Interviewer: The target is EEF1A lysine methyltransferase 3, and the binder is a nanobody. Residues in both are numbered sequentially along the chain shown.
Target sequence: MASSRPDPEPEPESVFPREVRLFTDSYSESSRFCFCGHELSITQNFGSRLGVAARVWDAALSLCNFFESQNVDFRGKKVIELGAGTGIVGILAALQGGDVTITDLPLVLEQIQENVRANVPSGGRAKVCALSWGMDQHGFPGNYDLVLGADIVYLEPTFPLLLGTLQHLCGPHGTIYLASKMREEHGTESFFQHFLPQHFQLELAQRDEDANVNIYRARHREGRPARHHPSC
Starting nanobody: QVQLVESGGGLVQAGGSLRLSCAASGFTVSENDMYWYRQAPGKEREWVAAIFVKEDRTEYADSVKGRFTISRDNAKNTVYLQMNSLKPEDTAVYYCYVYYDSFYWGQGTQVTVSA

This is the structural model for those sequences.
């Protein structure tokens, strides 16, 4: 029979004792992560207006582990990351030799740039750009070899915009990797069951039961059979 | 030039119905996924309905399932949104949206549902 003892003593109450604290409650924390033989120092700007973009999520860590365990080859690849947050996934791709564009909304870019400067040597190929899905993806080529996203499928209103953005960015032979924590309340399953398969051949590349993270791999559907017509 | 023009909005009592139209030019509706969005005052735009090229499959936001129906008339190059059992919270500007060679939005049509 399990013990009925109460939990340990409560932690001190979180306080907003004064109006001044509300103006100064933002802070940063740097954490170390190791992937592919690289040690990454990632700053997370908590309590800021960044919200969910402030931190490294389980899906981002799962995707980095997946790239390491599968020896995904970034060398010579054009890579774009969507909804990067801290930038950890795109930074890893750059350290692995990718030509990487790391994107999020304008207000997130300063955090990403900070992390790029801390981790990517001056000769590395990582640039940071604003990208609002369904608004400005035309400023980006449609020939990426790899399109990456970690925990970006959580706002149902963005699903059509994300789908169109993926269609634009992913080159004809490109591969999309999306790692998502499978939260029922966000409609995430619907994106992978109903939206993404409309234009992409999709497979579940890995499931992490403990983290509740799925990693999906997607490629353009094979088109119509090539029309062979000797016109020359 | 790609253009989307919405029409059919108006004032309706709760429980009523409206049909919105999105007349498209510059591309072929039957060859492209088509979407409806809406934006209530002070809120972000939200997705409402989709009709996909593949098998004319339709999808809806949970808030409108069973009440709204998206369809298209390929001869008229037009997409429709049939809205039944309207509620005050359906009050919004409704937009047609397509990804073709770029992203295109219509200018919107106002739907107002009075209690």
Every structure and every outcome we discuss is computed by a model, and none has been measured in an experiment. The first design makes one replacement in the nanobody's third binding loop, CDR3: Phe103 to Arg. What does Phe103 do, and what follows?

Designer: Phe103 packs against the target's Gly134, Gln137, Gly164 and Thr165, a patch formed by a loop and helices. With Arg there, the design is predicted to bind far more weakly than the starting nanobody, which remains the current lead. The model finds no dependable placement for the complex, so there are no new contacts to read. A likely reason is that a long, charged side chain is a poor substitute for a greasy ring on this patch.

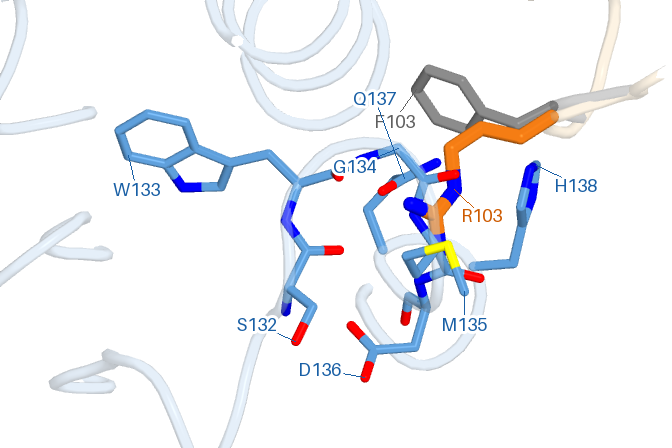
Close-up of Phe103 to Arg, with the old side chain in gray, the new one in orange and target residues, including Gly134 and Gln137, in blue. Throughout, dashed lines are the polar contacts of just the one model drawn; the text counts only contacts that most of the models share.

Interviewer: The next design changes CDR2, Phe52 to Ser. What is Phe52 touching?

Designer: It lies against Phe195 and Gln198, both in a helix of the target. The replacement is predicted to bind far more weakly, and the current lead stays as it is. Again the model cannot settle on a trustworthy pose. Serine is small and polar, so it probably cannot replace the broad greasy contact that Phe52 makes with Phe195.

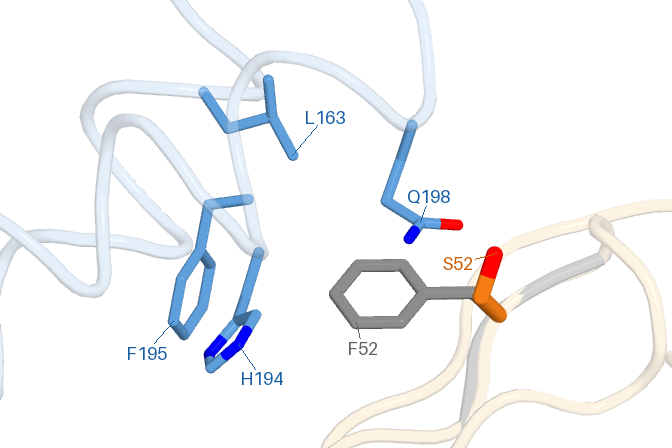
Close-up of Phe52 to Ser, with the target's Leu163, His194, Phe195 and Gln198.

Interviewer: Now two replacements come together in CDR3: Tyr100 to Ser and Ser102 to Gly. What do the old residues contribute?

Designer: Tyr100 has no steady contact with the target, while Ser102 hydrogen-bonds to the target's His138. The pair is predicted to bind more tightly, so both replacements enter the current lead. Yet neither new residue holds a steady contact, and the bond to His138 is gone. Elsewhere, the binder's Tyr37 now packs on the target's Val15, and Trp47 no longer packs on Pro157. These contacts don't explain the gain, and nothing here separates one replacement from the other.

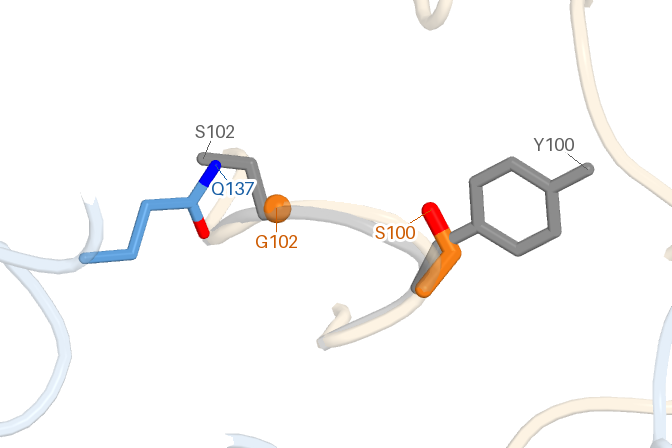
Close-up of Tyr100 to Ser and Ser102 to Gly, with the target's Gln137.

Interviewer: Three replacements follow: Asn32 to Asp in CDR1, with Val53 to Ser and Lys54 to Arg in CDR2. What is there beforehand?

Designer: Asn32 only grazes the target's Arg227, Val53 has no steady contact, and Lys54 sits near Arg221, positive beside positive. Together the replacements are predicted to bind more tightly, and all three are carried forward. Asp32 now forms a salt bridge with Arg227. Ser53 still touches nothing steadily, Arg54 is still near the like-charged Arg221, and Tyr37 loses its packing on Val15. The new pairing of opposite charges may well help, but the three changes arrived together, so the credit can't be assigned.

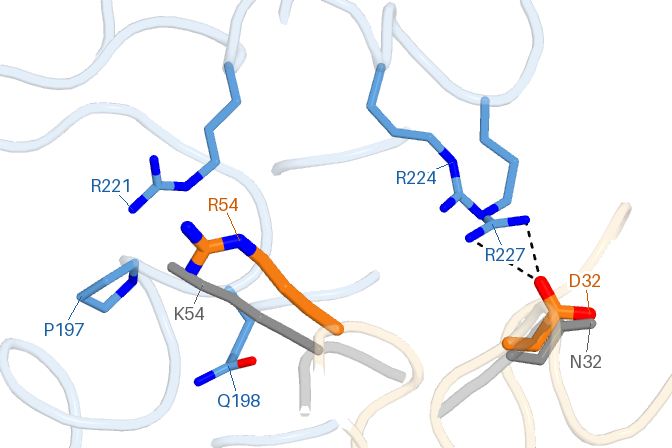
Close-up of Asn32 to Asp and Lys54 to Arg, with target residues including Gln198, Arg221 and Arg227.

Interviewer: Back to CDR3, with Tyr99 to Leu. What does the tyrosine hold on to?

Designer: In the current lead, Tyr99 packs on the target's Gly164, Gln167, His168 and Arg227. Leucine there is predicted to bind far more weakly, so the tyrosine stays. No reliable pose emerges. Leucine is greasy but lacks both the aromatic ring and the hydroxyl, and the loss of either could matter on this mixed surface.

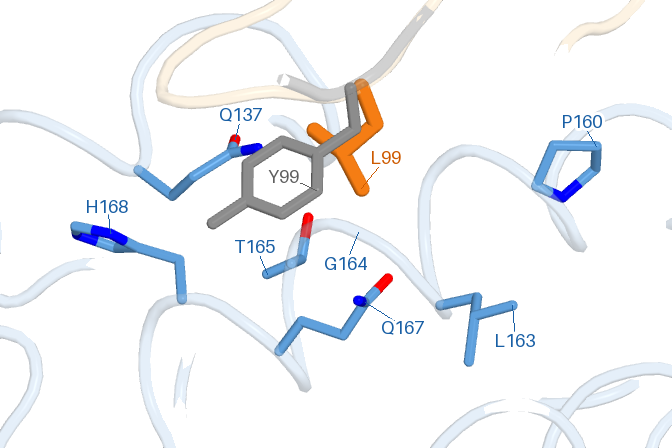
Close-up of Tyr99 to Leu, with target residues including Gly164, Gln167 and His168.

Interviewer: What about its neighbor, Ser100 to Asp?

Designer: Ser100, itself one of the earlier replacements, just brushes the target's Arg227. The new design is predicted to bind about as tightly as the current lead, which is kept. Asp100 does form a salt bridge with Arg227, while Tyr99 gives up its packing on that same arginine. Since Asp32 already offers Arg227 a negative charge, a second one probably adds little.

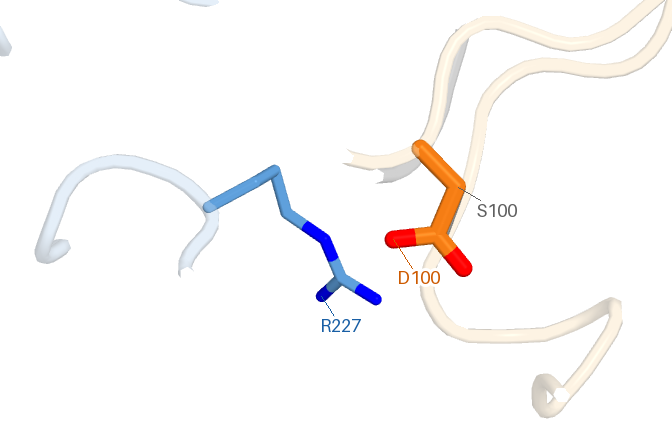
Close-up of Ser100 to Asp, with the target's Arg227.

Interviewer: Position 99 comes up again, this time as Tyr99 to His. The contacts being replaced are the same?

Designer: Yes, the target's Gly164, Gln167, His168 and Arg227. Histidine is predicted to bind far more weakly than the current lead, and it is not adopted. Here too the model gives no placement worth trusting. Histidine has an aromatic ring, but a smaller and more polar one, which suggests that a ring alone isn't enough here.

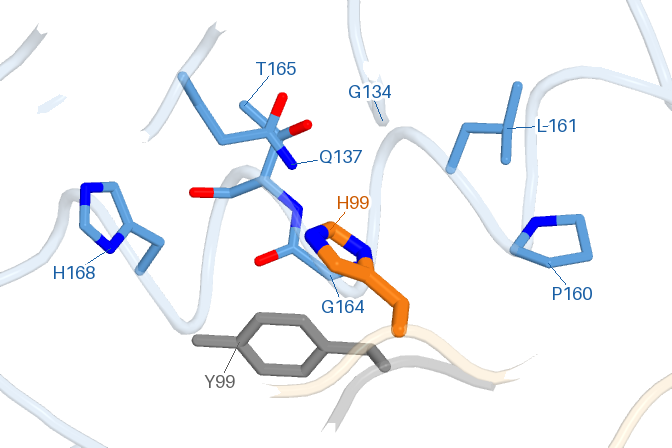
Close-up of Tyr99 to His, with target residues including Gln137, Gly164 and His168.

Interviewer: Next is CDR1, Tyr35 to Ile. Where does Tyr35 sit?

Designer: It packs on the target's Pro160, in a helix. The isoleucine design is predicted to bind far more weakly, leaving the current lead unchanged. The nanobody takes up a different pose, in which Ile35 packs on Pro157 instead. Isoleucine is greasy too, but it is smaller and has no ring, so it may not support the original arrangement.

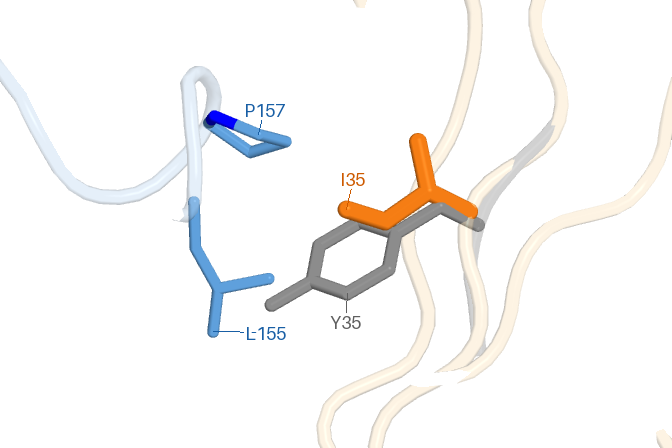
Close-up of Tyr35 to Ile, with the target's Leu155 and Pro157.

Interviewer: Tyr97 to Met is the next replacement, in CDR3. What does that tyrosine do?

Designer: It packs on the target's Pro160 and Leu161. With methionine, the design is predicted to bind more tightly, and Met97 joins the current lead. Met97 itself hardly contacts Pro160 and Leu161. Its neighbors do more: Tyr99 gains a hydrogen bond to the backbone of Gly164, and Phe103 now packs on Leu161 as well. Perhaps the slimmer methionine leaves these two aromatic residues room to settle.

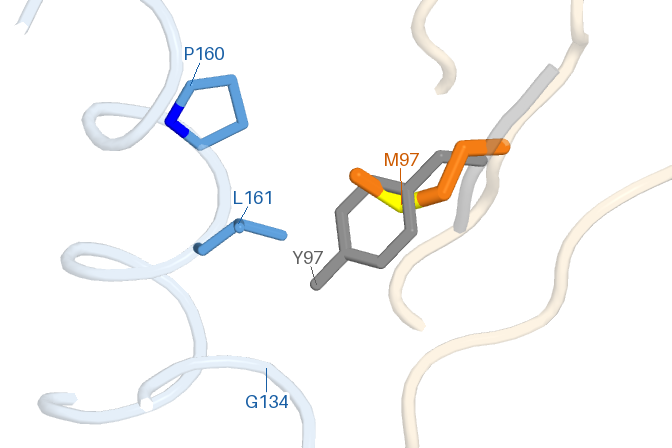
Close-up of Tyr97 to Met, with the target's Gly134, Pro160 and Leu161.

Interviewer: Phe52 is replaced once more, now by Leu. Are its contacts unchanged?

Designer: They are still Phe195 and Gln198 on the target. Leucine is predicted to bind far more weakly, so Phe52 stays. Leu52 keeps Gln198 but loses Phe195. Some contacts appear nearby: Arg54 makes a backbone hydrogen bond to Gln198, and Glu59 packs on Phe195. Asp62, however, now lies near the target's Glu156, negative beside negative. Leucine's smaller, non-aromatic side chain is probably a poor match for Phe195.

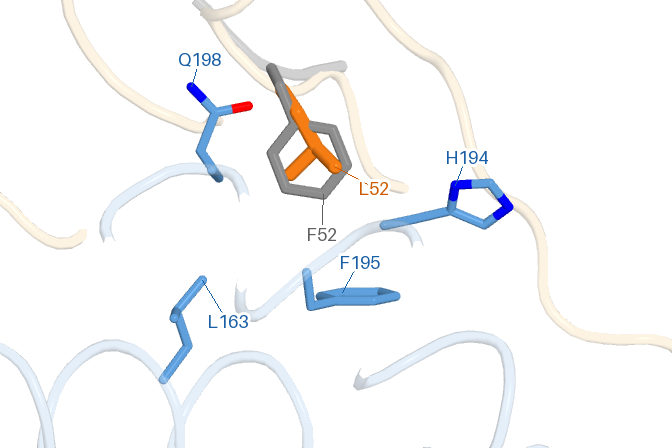
Close-up of Phe52 to Leu, with the target's Leu163, His194, Phe195 and Gln198.

Interviewer: And Phe103 to Leu?

Designer: Phe103 now packs on the target's Gly134, Gln137, Leu161 and Gly164. The leucine design is predicted to bind more weakly, though the drop is smaller than with arginine, and the current lead stands. Leu103 reaches only Leu161 and Gly164, and the pose shifts. Tyr37 trades Pro160 for Leu161, Arg45 picks up Met135, Phe52 picks up Glu156, and Asp33 loses His199 entirely. Leucine suits a greasy patch but covers less of it, which may be why the nanobody moves.

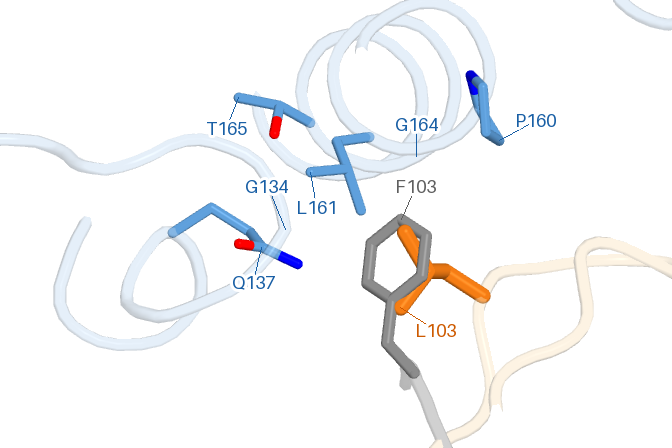
Close-up of Phe103 to Leu, with target residues including Gly134, Gln137, Leu161 and Gly164.

Interviewer: Now three at once: Ser53 to Val, Arg54 to Ile and Met97 to Tyr. What is being given up?

Designer: Ser53 and Met97 give up little, a brush with His199 for the first and with Pro160 and Leu161 for the second. Arg54 packs on the target's Gln198 and Arg221, despite sharing a positive charge with the latter. The trio is predicted to bind far more weakly and is set aside. Val53 has no steady contact, Ile54 keeps only Gln198, and Tyr97 packs on Leu161. Arg57 gains a hydrogen bond to the backbone of His194, but Tyr99 loses its bond to Gly164. That loss mirrors the gain seen when Met97 came in, though the three effects can't be separated.

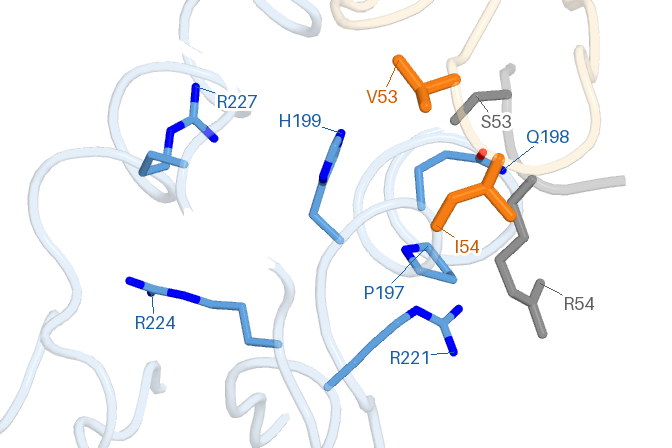
Close-up of Ser53 to Val and Arg54 to Ile, with target residues including Gln198, His199 and Arg221.

Interviewer: Another set of three: Asp33 to His, Glu59 to Gln and Tyr99 to Asn. What do those residues touch?

Designer: Asp33 hydrogen-bonds to and packs on the target's His199, and Glu59 does the same with His194. Tyr99 packs on Gly164 and Gln167 and bonds to the backbone of Gly164. The combination is predicted to bind far more weakly, so none of it is kept. His33 packs on Gln198 instead, Gln59 keeps both of its contacts, and Asn99 only hydrogen-bonds to Gln167. Losing the tyrosine's bulk is a likely part of the cost, but the design doesn't isolate it.

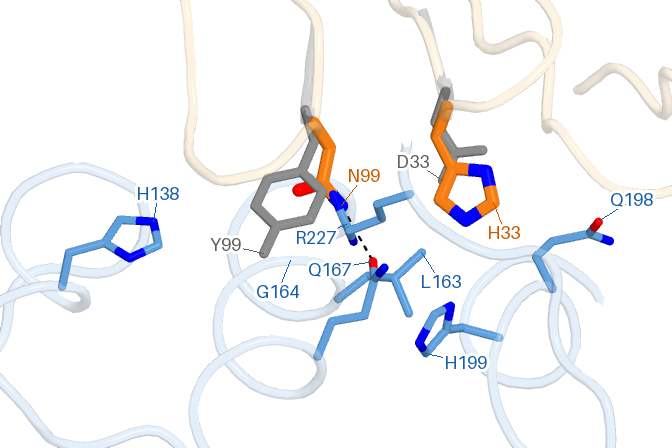
Close-up of Asp33 to His and Tyr99 to Asn, with target residues including Gly164, Gln167 and His199.

Interviewer: In CDR2, Arg57 to Asn. Is Arg57 doing much?

Designer: Very little, just grazing the target's Gln198. Asparagine is predicted to bind more tightly, and it becomes part of the current lead. Asn57 hydrogen-bonds to Gln198. A short, polar, uncharged side chain seems a good partner for the equally polar, uncharged glutamine.

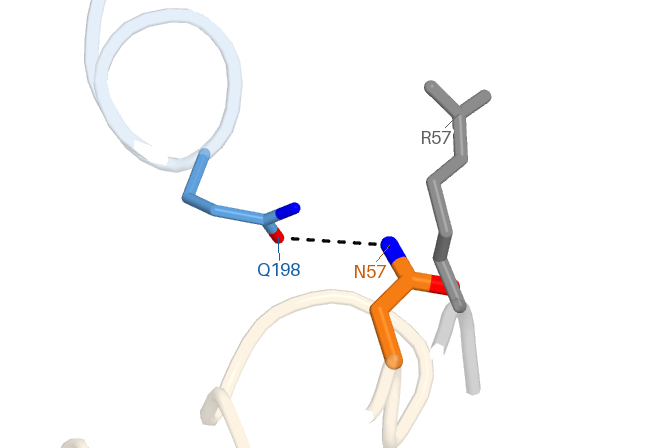
Close-up of Arg57 to Asn, with the target's Gln198.

Interviewer: Then Asp33 to Glu, which keeps the charge. How does that compare?

Designer: Asp33 bonds to and packs on His199. Glutamate is predicted to bind more weakly, and Asp33 is retained. On paper Glu33 looks richer, keeping both contacts and adding a salt bridge with Arg227. The contacts therefore don't explain the loss.

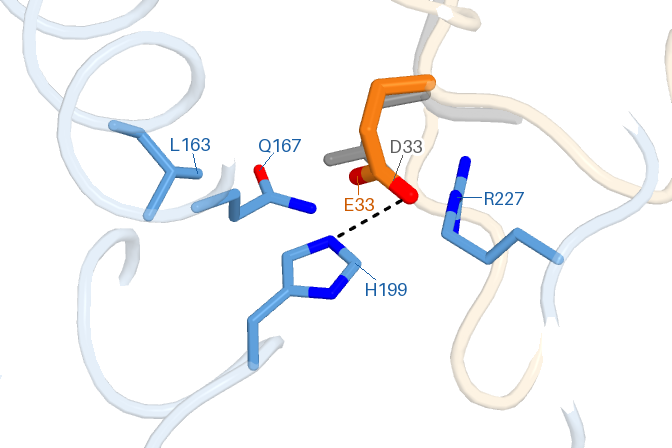
Close-up of Asp33 to Glu, with target residues including His199 and Arg227.

Interviewer: And Asp101 to Arg, in CDR3?

Designer: Asp101 hydrogen-bonds to the target's His138 through its backbone. The arginine design is predicted to bind about equally well, so the current lead is left alone. Arg101 keeps the backbone bond, although its positive charge now lies near Arg227. The contact that matters here probably depends little on the side chain.

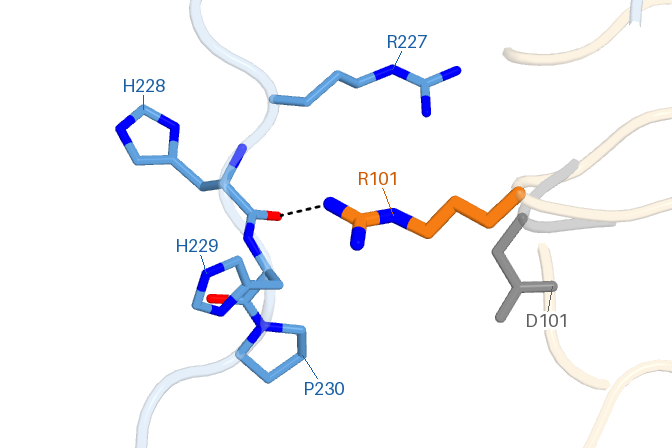
Close-up of Asp101 to Arg, with target residues including Arg227 and His228.

Interviewer: Which design is the overall best?

Designer: The one with Asn57. It is predicted to bind far more tightly than the starting nanobody, and it carries seven replacements: Asn32 to Asp, Val53 to Ser, Lys54 to Arg, Arg57 to Asn, Tyr97 to Met, Tyr100 to Ser and Ser102 to Gly.
Final nanobody: QVQLVESGGGLVQAGGSLRLSCAASGFTVSEDDMYWYRQAPGKEREWVAAIFSREDNTEYADSVKGRFTISRDNAKNTVYLQMNSLKPEDTAVYYCMVYSDGFYWGQGTQVTVSA

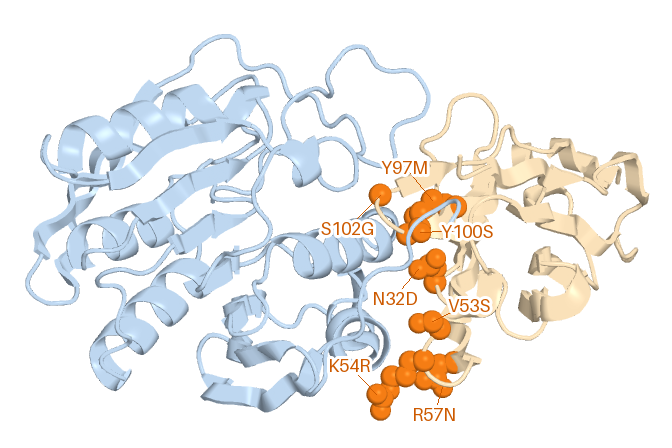
The whole final complex, with the target in pale blue, the nanobody in pale orange and the side chains that differ from the start as orange spheres.

Interviewer: So what does this target want from a binder?

Designer: The predictions favor large aromatic side chains at four nanobody positions. Phe52 covers the target's Phe195 and Gln198, Phe103 covers the patch around Gly134 and Leu161, and Tyr35 sits on Pro160. Tyr99 packs on Gly164 and Gln167, and neither leucine nor histidine replaces it. At these positions, small, polar or merely greasy substitutes are best avoided.

Around that core, they favor Asp33 facing His199; glutamate does worse, for no visible reason. Asn57 suits Gln198. Asp32 pairs with Arg227, though its own share of the gain is unproven, and a further negative charge at position 100 brings nothing extra. Position 97 favors methionine over tyrosine, which suggests that more bulk is not always better. Position 101 tolerates even a reversed charge. The gains that came with the changes at 53, 54, 100 and 102 belong to groups, so what each position needs remains open.